This site, on a HEPN domain-containing protein from Flavobacteriaceae, posed a problem of mixed chemistry. Its largely helical surface set lysines and an arginine beside an aspartate, among glutamines and a few hydrophobic side chains. A binder had to accommodate both signs of charge and satisfy the polar groups it covered.

The target: MARKYLSQAKKELGKKEAFYIALEKALHNFLKAKLNIETSDISKEKITSLLEDRNIDAATINEFMEVLDDCDFARYTPTTNVMMQQEFDKAKQVITKIDKQL

The starting antibody Fv: VH: QVQLQESGPGLVKPSQTLSLTCSFSGFSLSTSGVVVGWIRQPSGKGLEWLAHISSSDDKYYNPSLKSRLTISKDTSKNQVSLKITSVTAADTAVYFCARSLPPSLNLTDWGQGTLVTVSS VL: DIQMTQSTSSLSASVGDRVTITCRASQDDDIDVSWYQQKPGKAVKLLIYYDSHLQSGVPSRFSGSGSGTDYTLTISSLQQEDFATYFCLQDNGDTATFGQGTKLEIK

In silico complex, binder last:
């Protein structure tokens, strides 16, 4: 049921600021639930290391970190509804892949 | 402006292979996140999803029909094809192709459909 | 496989009525639901995607809601052009399933 972490982000699609805030929160809540570690205050390098230690493949980690990076930066750049939908679909795919590898 | 058009044989005999082609314009299968799918509708009945293919060549099939279905694409020709083997009268339907962007099946653009009749 | 049940195959209503059409998924399996309108001689039209988001160019009298297994399409004030057949579609990222359809007819 990994995609349920994204339910609030799904509701906020089309509202750029609210969507990316909800998406970032969902990704950290997913990691907290699966790794039993709060990740909102640690570096992306440390998050990468934690996922590597759990044998998550590098391509999947890179996809996850790209979504997390987009949450930091997309709020301050031009972003279309289609781009938000593509980001949401990418987030669904990557958290499902991580969940299966754990 | 997005347009899709189905083409098929019209009439196919039982046990043969049904071949369908979706030709489209206004978008490209090289665009990341694009999906083209096939849906059919027997006369007076509902819609049935058959298969879809992504720009990255990921293929998805209706599990009840999977052994009989093959979807493929030709990006340079702007075409997606579907083959259905060993047809019976139950395969008589109007066949539609449709497009989505993003990868989720949000089927924003549909062709007009093409009737295929399976008859001896 | 997730089945989508539209329990009402046909529904009679008058212009101005509030109409609700319901789909039920056989299981709560992280699905996305979309809704489609079909009229004879016209291309099928997407109305609602991601459960509740209105497609561009669709009148605001259409709305979608639901989560888990129960999903609804609502037309808040029925217009003459809204008499058509309506289908839900579930997509779980692997397979997709249409509901059986609901034909909306003039009372």
């Amino acid at each position: 049921m990994a995609r349920k972490y994204l339910s609030q982000a799904k509701k906020e699609l089309g509202k750029k600021e609210a969507f990316y805030i909800a998406l970032e929160k969902a990704l950290h809540n997913f990691l907290k639930a699966k790794l039993n570690i709060e990740t909102s205050d640690i570096s992306k390098e440390k998050i990468t290391s934690l996922l590597e230690d759990r044998n998550i493949d590098a391509a999947t980690i890179n996809e996850f970190m790209e979504v997390l990076d987009d949450c930091d930066f997309a709020r301050y750049t031009p972003t279309t509804n289609v781009m938000m939908q593509q980001e949401f679909d990418k987030a669904k795919q990557v958290i499902t892949k991580i969940d299966k590898q754990l | 402006q997005v347009q899709l058009q189905e083409s098929g044989p019209g009439l196919v005999k039982p046990s043969q292979t049904l071949s369908l082609t979706c030709s489209f314009s206004g978008f490209s299968l090289s665009t990341s996140g694009v999906v083209v799918g096939w849906i059919r509708q027997p006369s007076g009945k509902g819609l049935e999803w058959l298969a879809h293919i992504s720009s990255s060549d990921d293929k998805y099939y209706n599990p009840s029909l999977k052994s009989r279905l093959t979807i493929s694409k030709d990006t340079s020709k702007n075409q997606v094809s579907l083959k259905i083997t060993s047809v019976t009268a139950a395969d008589t339907a109007v066949y539609f192709c449709a497009r989505s962007l993003p990868p989720s099946l949000n089927l924003t653009d549909w062709g007009q459909g093409t009737l295929v009749t399976v008859s001896s | 496989d997730i089945q989508m049940t539209q329990s009402t195959s046909s529904l009679s209503a008058s212009v101005g009525d509030r109409v609700t059409i319901t789909c039920r998924a056989s299981q709560d399996d992280d699905i996305d639901v979309s809704w489609y309108q079909q009229k004879p001689g016209k291309a099928v039209k997407l109305l609602i995607y991601y459960d509740s988001h209105l497609q561009s160019g669709v009148p605001s009298r259409f709305s979608g809601s639901g989560s888990g297994t129960d999903y609804t399409l609502t037309i808040s004030s029925l217009q003459q052009e809204d008499f058509a057949t309506y289908f839900c579609l579930q997509d779980n990222g692997d397979t997709a399933t249409f509901g059986q359809g609901t034909k909306l007819e003039i009372k």

Every structure and outcome here was computed, with no binding measurements behind them. Binder residues are marked HC (heavy chain) or LC (light chain), unmarked residues are the target's, and numbering is sequential along each chain.

## Mutant 1: HC P103->V + LC Y49->F + LC Y50->W

HC P103 rested on D89, and LC Y49 hydrogen-bonded to Q85. LC Y50 lay against K10, L13, Q85 and F88 and hydrogen-bonded to D89. Predicted recognition of the target was far poorer than with the starting design. No reliable pose emerged. Losing the tyrosine hydroxyls may have mattered, but the changes could not be separated.

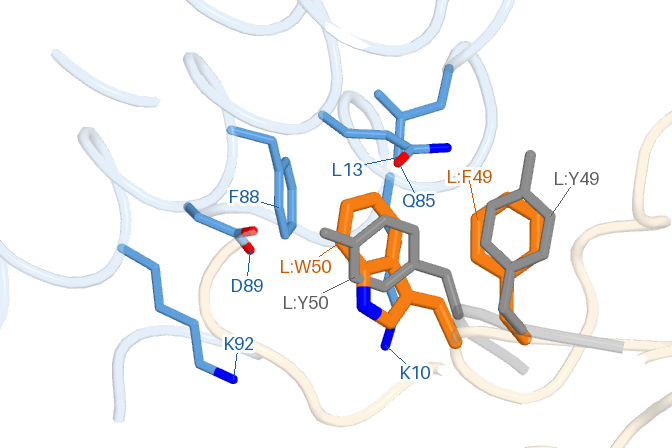
LC Y50->W + LC Y49->F near target K10, L13, Q85, F88 and D89, with old side chains gray, new ones orange and target residues blue. These views use one predicted model apiece and draw its polar contacts as dashes; a bond that most other predictions lack is treated as absent in the text.

## Mutant 2: LC D30->M

LC D30, in CDR-L1, touched M1 and R3 and hydrogen-bonded with R3. The complex was predicted to be far looser than with the starting design. The mutant could not be placed confidently, suggesting that methionine was a poor substitute for a carboxylate at this positively charged end of the target.

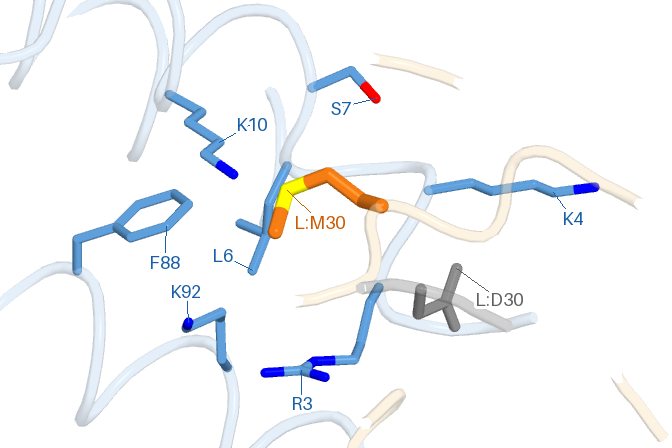
LC D30->M near target R3, K10 and K92.

## Mutant 3: HC L101->W + LC Y49->F + LC Y50->Q

HC L101, in CDR-H3, made hydrophobic contact with V82, while the LC tyrosines met Q85 and its surroundings. These changes greatly loosened predicted binding. With no dependable pose, added bulk near V82 and the loss of the LC Y50 ring were both plausible causes.

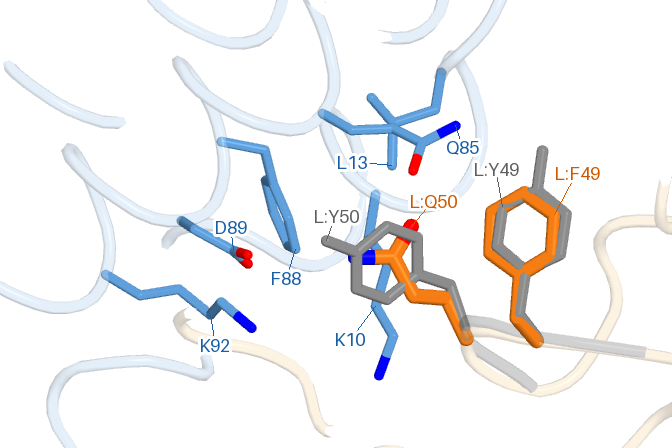
LC Y50->Q + LC Y49->F, laid onto the earlier pose near target K10, L13, Q85 and F88.

## Mutant 4: HC S32->N + HC P102->W + HC S104->Y

The HC S32 backbone hydrogen-bonded to Q86, HC P102 sat against Q85, Q86 and D89, and HC S104 hydrogen-bonded to D89 and K92. This mutant was expected to bind far less tightly than the starting design. Its placement was uncertain; large aromatics may have crowded a loop lying close against the helix.

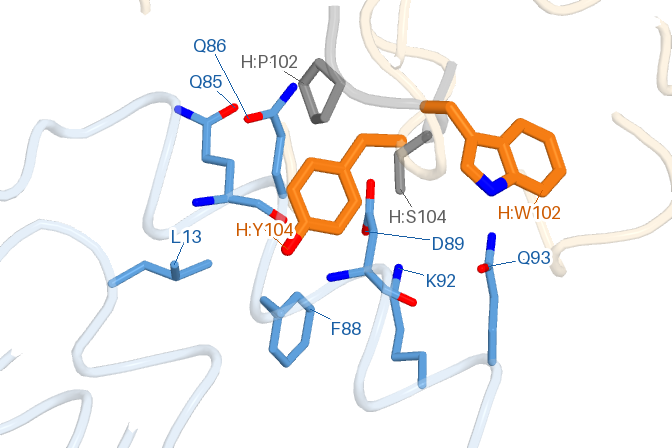
HC P102->W + HC S104->Y, laid onto the earlier pose near target Q85, Q86, D89 and K92.

## Mutant 5: HC G33->S + HC S104->E + LC D32->Q

HC G33 grazed Q86, and HC S104 bonded to D89 and K92. LC D32 formed salt bridges with R3, K10 and K92 but lay near the like-charged D89. Modelled recognition was far poorer, and no convincing complex formed. The new glutamate could have repelled D89, though it was not tested alone.

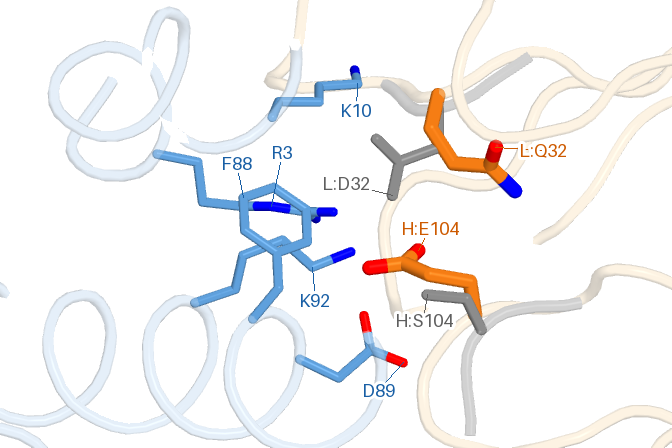
HC S104->E + LC D32->Q, laid onto the earlier pose near target R3, K10, D89 and K92.

## Mutant 6: LC Y50->F

LC Y50, in CDR-L2, combined ring packing with a hydrogen bond to D89. The predicted complex was far looser than the starting one, and the pose became unreliable. Only the hydroxyl had been removed, so its bond to D89 was probably important. The tryptophan and glutamine tried earlier also lacked this pairing of ring and hydroxyl.

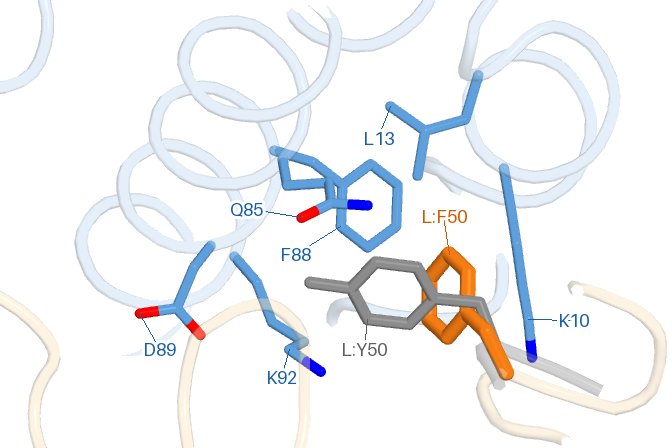
LC Y50->F near target K10, L13, Q85, F88 and D89.

## Mutant 7: HC P103->M + HC N106->Y + LC D91->P

HC P103 leaned on D89, while HC N106 and LC D91 only brushed Q85 and R3, respectively. Together the changes sharply weakened computed binding. There was no trustworthy pose, and such sparse original contacts did not explain the loss.

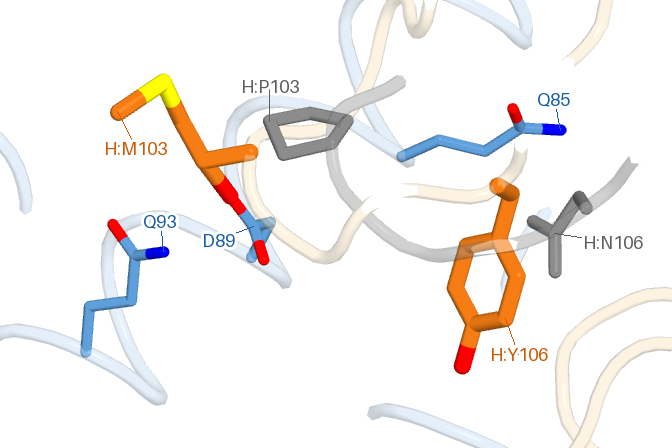
HC P103->M + HC N106->Y near target Q85, D89 and Q93.

## Mutant 8: HC S32->D + HC P102->T + LC D32->N

HC S32 bonded to Q86, HC P102 covered Q85, Q86 and D89, and LC D32 sat among the basic residues, close to D89. This mutant was predicted to bind far more tightly than the starting design and became the best design so far.

HC T102 kept the packing on Q85 and Q86 and hydrogen-bonded to D89, whereas HC D32 and LC N32 made only light contact. Elsewhere, LC D28 gained a salt bridge to R3, LC D30 reached A2, and the HC L101 backbone bonded to Q86, while HC S104 lost its bond to K92. Offering D89 a donor and removing a neighboring negative charge may have outweighed the lost salt bridges, but no change could be credited individually.

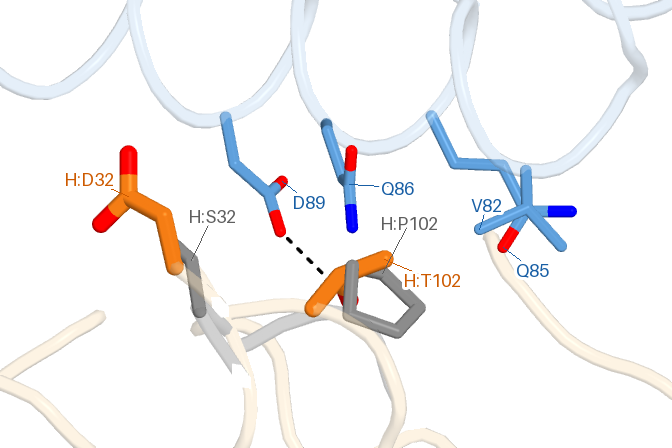
HC P102->T + HC S32->D near target V82, Q85, Q86 and D89.

## Mutant 9: HC S104->F

HC S104 held D89 through both backbone and side chain. Predicted recognition was far poorer than with the best design so far. Phenylalanine kept the backbone bond and packed on D89 and K92, but lost the side-chain bond. A nonpolar ring was probably poor compensation beside a carboxylate.

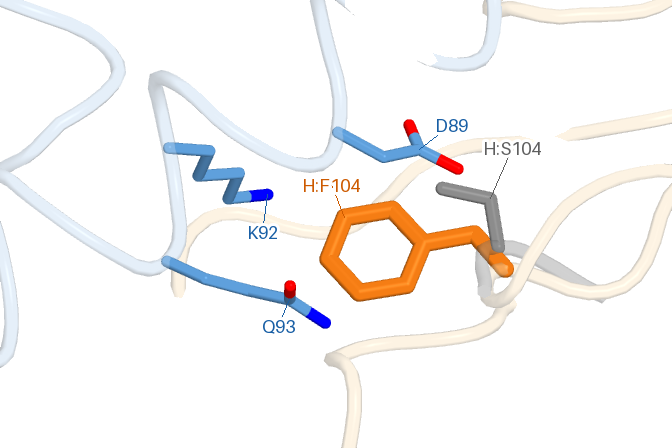
HC S104->F near target D89, K92 and Q93.

## Mutant 10: HC P103->L

HC P103 simply packed against D89. The complex was predicted to be tighter, making this the best design so far. The leucine backbone hydrogen-bonded to D89, although HC T102 lost its own bond there. Proline has no backbone NH, so supplying one plausibly helped. Valine and methionine would also have supplied it, but their companion changes may have masked any benefit.

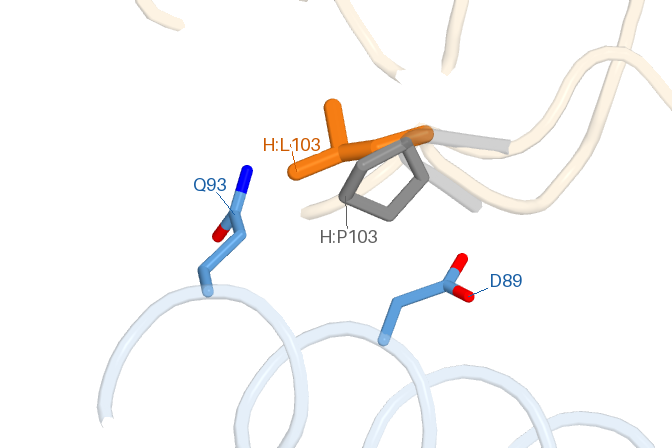
HC P103->L near target D89 and Q93.

## Mutant 11: LC G93->L

LC G93, in CDR-L3, had no consistent contact with the target. The change tightened modelled binding and was carried forward. Leucine packed on K92, while LC Y50 lost some packing on D89. A lysine's stem is hydrocarbon, and covering it likely added useful nonpolar contact.

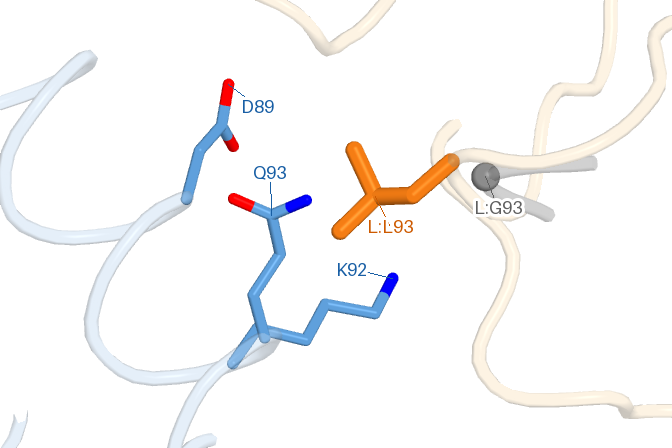
LC G93->L near target D89, K92 and Q93.

## Mutant 12: LC I31->S

LC I31 hydrogen-bonded to R3 and K10 through its backbone. The mutant was expected to bind about as tightly as the best design so far, and was not kept. Serine only skimmed K10 and K92, and LC D28 lost packing on R3, but LC N32 bonded to K10 and LC L93 reached D89. The gains and losses apparently balanced.

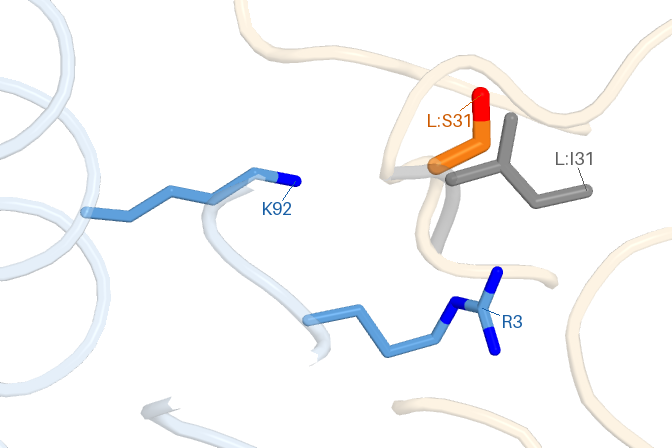
LC I31->S near target R3 and K92.

## Mutant 13: HC S104->W

HC S104 still gripped D89 by backbone and hydroxyl. Computed recognition was far poorer, with no credible pose. Like tyrosine, glutamate and phenylalanine before it, tryptophan was larger than serine, suggesting that this position needed a small donor.

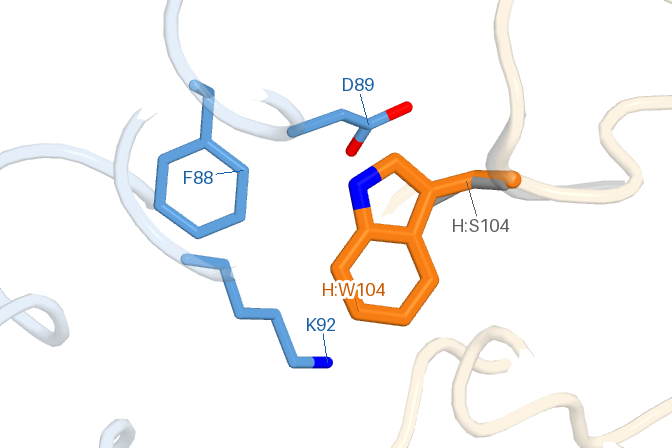
HC S104->W, laid onto the earlier pose near target F88, D89 and K92.

## Mutant 14: HC T102->Y + LC D28->W + LC H53->F

HC T102 lay on Q85 and Q86, and LC D28 paired with R3. LC H53 touched L13 and hydrogen-bonded to the K10 backbone. The predicted complex was far looser than with the best design so far. No pose was dependable; crowding or the loss of polar partners could have been responsible.

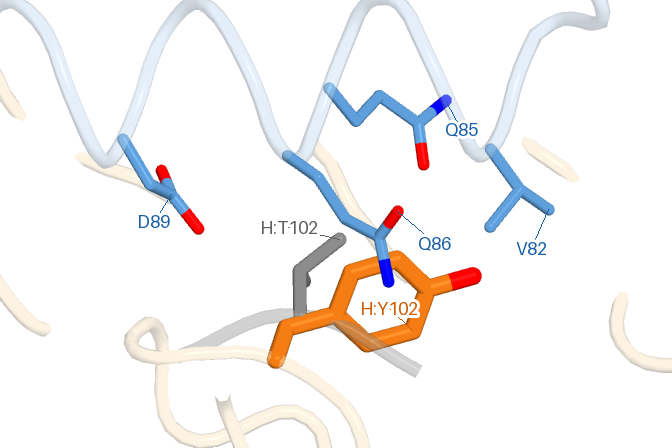
HC T102->Y near target V82, Q85, Q86 and D89.

## Mutant 15: HC L101->I

HC L101 packed on V82 and bonded to Q86 through its backbone. The change loosened predicted binding. Isoleucine kept both interactions, and LC D30 and LC Y50 gained packing on R3 and D89, respectively, so the contacts did not explain the decline.

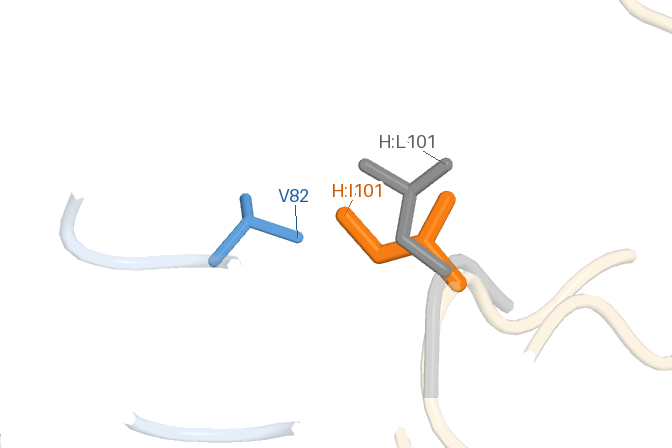
HC L101->I near target V82.

## Mutant 16: LC D30->W

By now LC D30 hydrogen-bonded to the backbone of M1, A2 and R3, and through its own backbone to K92. This mutant was predicted to bind less tightly than the best design so far. Tryptophan kept the K92 bond and spread over A2, R3, L6, K92 and I95, while LC N32 bonded to K10 and LC L93 touched D89. The bonds to the target's first residues vanished, however. As with methionine, a larger nonpolar side chain seemingly could not replace the carboxylate.

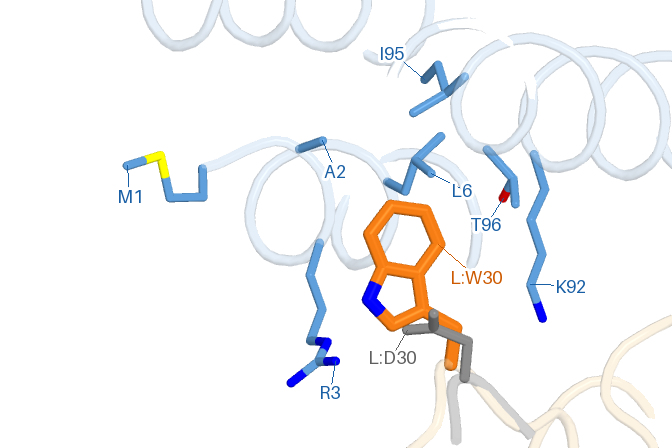
LC D30->W near target M1, A2, R3, L6, K92 and I95.

## What the target wanted

The best design overall was mutant 11, carrying HC S32->D + HC P102->T + HC P103->L + LC D32->N + LC G93->L. Its interface was modelled with confidence, and it was predicted to bind far more tightly than the starting design.

Its sequence: VH: QVQLQESGPGLVKPSQTLSLTCSFSGFSLSTDGVVVGWIRQPSGKGLEWLAHISSSDDKYYNPSLKSRLTISKDTSKNQVSLKITSVTAADTAVYFCARSLTLSLNLTDWGQGTLVTVSS VL: DIQMTQSTSSLSASVGDRVTITCRASQDDDINVSWYQQKPGKAVKLLIYYDSHLQSGVPSRFSGSGSGTDYTLTISSLQQEDFATYFCLQDNLDTATFGQGTKLEIK

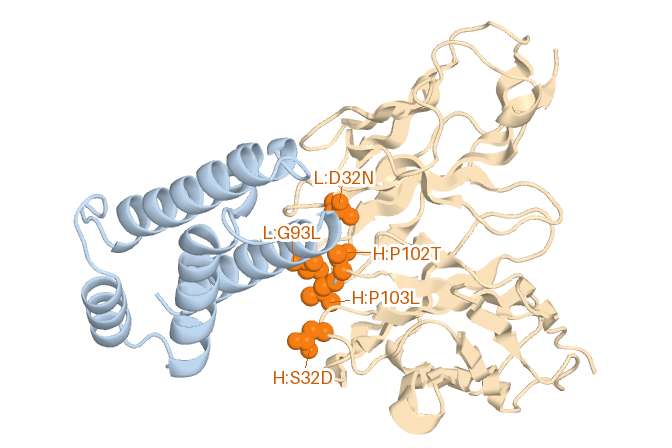
The whole final complex, with the target pale blue, the binder pale orange and side chains that differ from the start as orange spheres.

The predictions favored surrounding D89 with hydrogen-bond donors: a small serine at HC 104, a backbone NH at HC 103, and tyrosine at LC 50, whose ring also covered K10, L13, Q85 and F88. They favored aspartate at LC 30 against the target's first residues, leucine at HC 101 against V82, and leucine at LC 93 against K92. LC D28 and LC D51 supplied salt bridges to R3 and K10, and LC H53 bonded to the K10 backbone, though none was tested alone. Threonine at HC 102, aspartate at HC 32 and neutral asparagine at LC 32 were supported only as a set, while LC 31 tolerated serine.

The predictions argued against bulk at HC 104, removing the LC Y50 hydroxyl and, less certainly, placing negative charge beside D89. Added hydrophobic contact was favored where a position had lain unused, but not where it displaced a side chain's hydrogen bonds.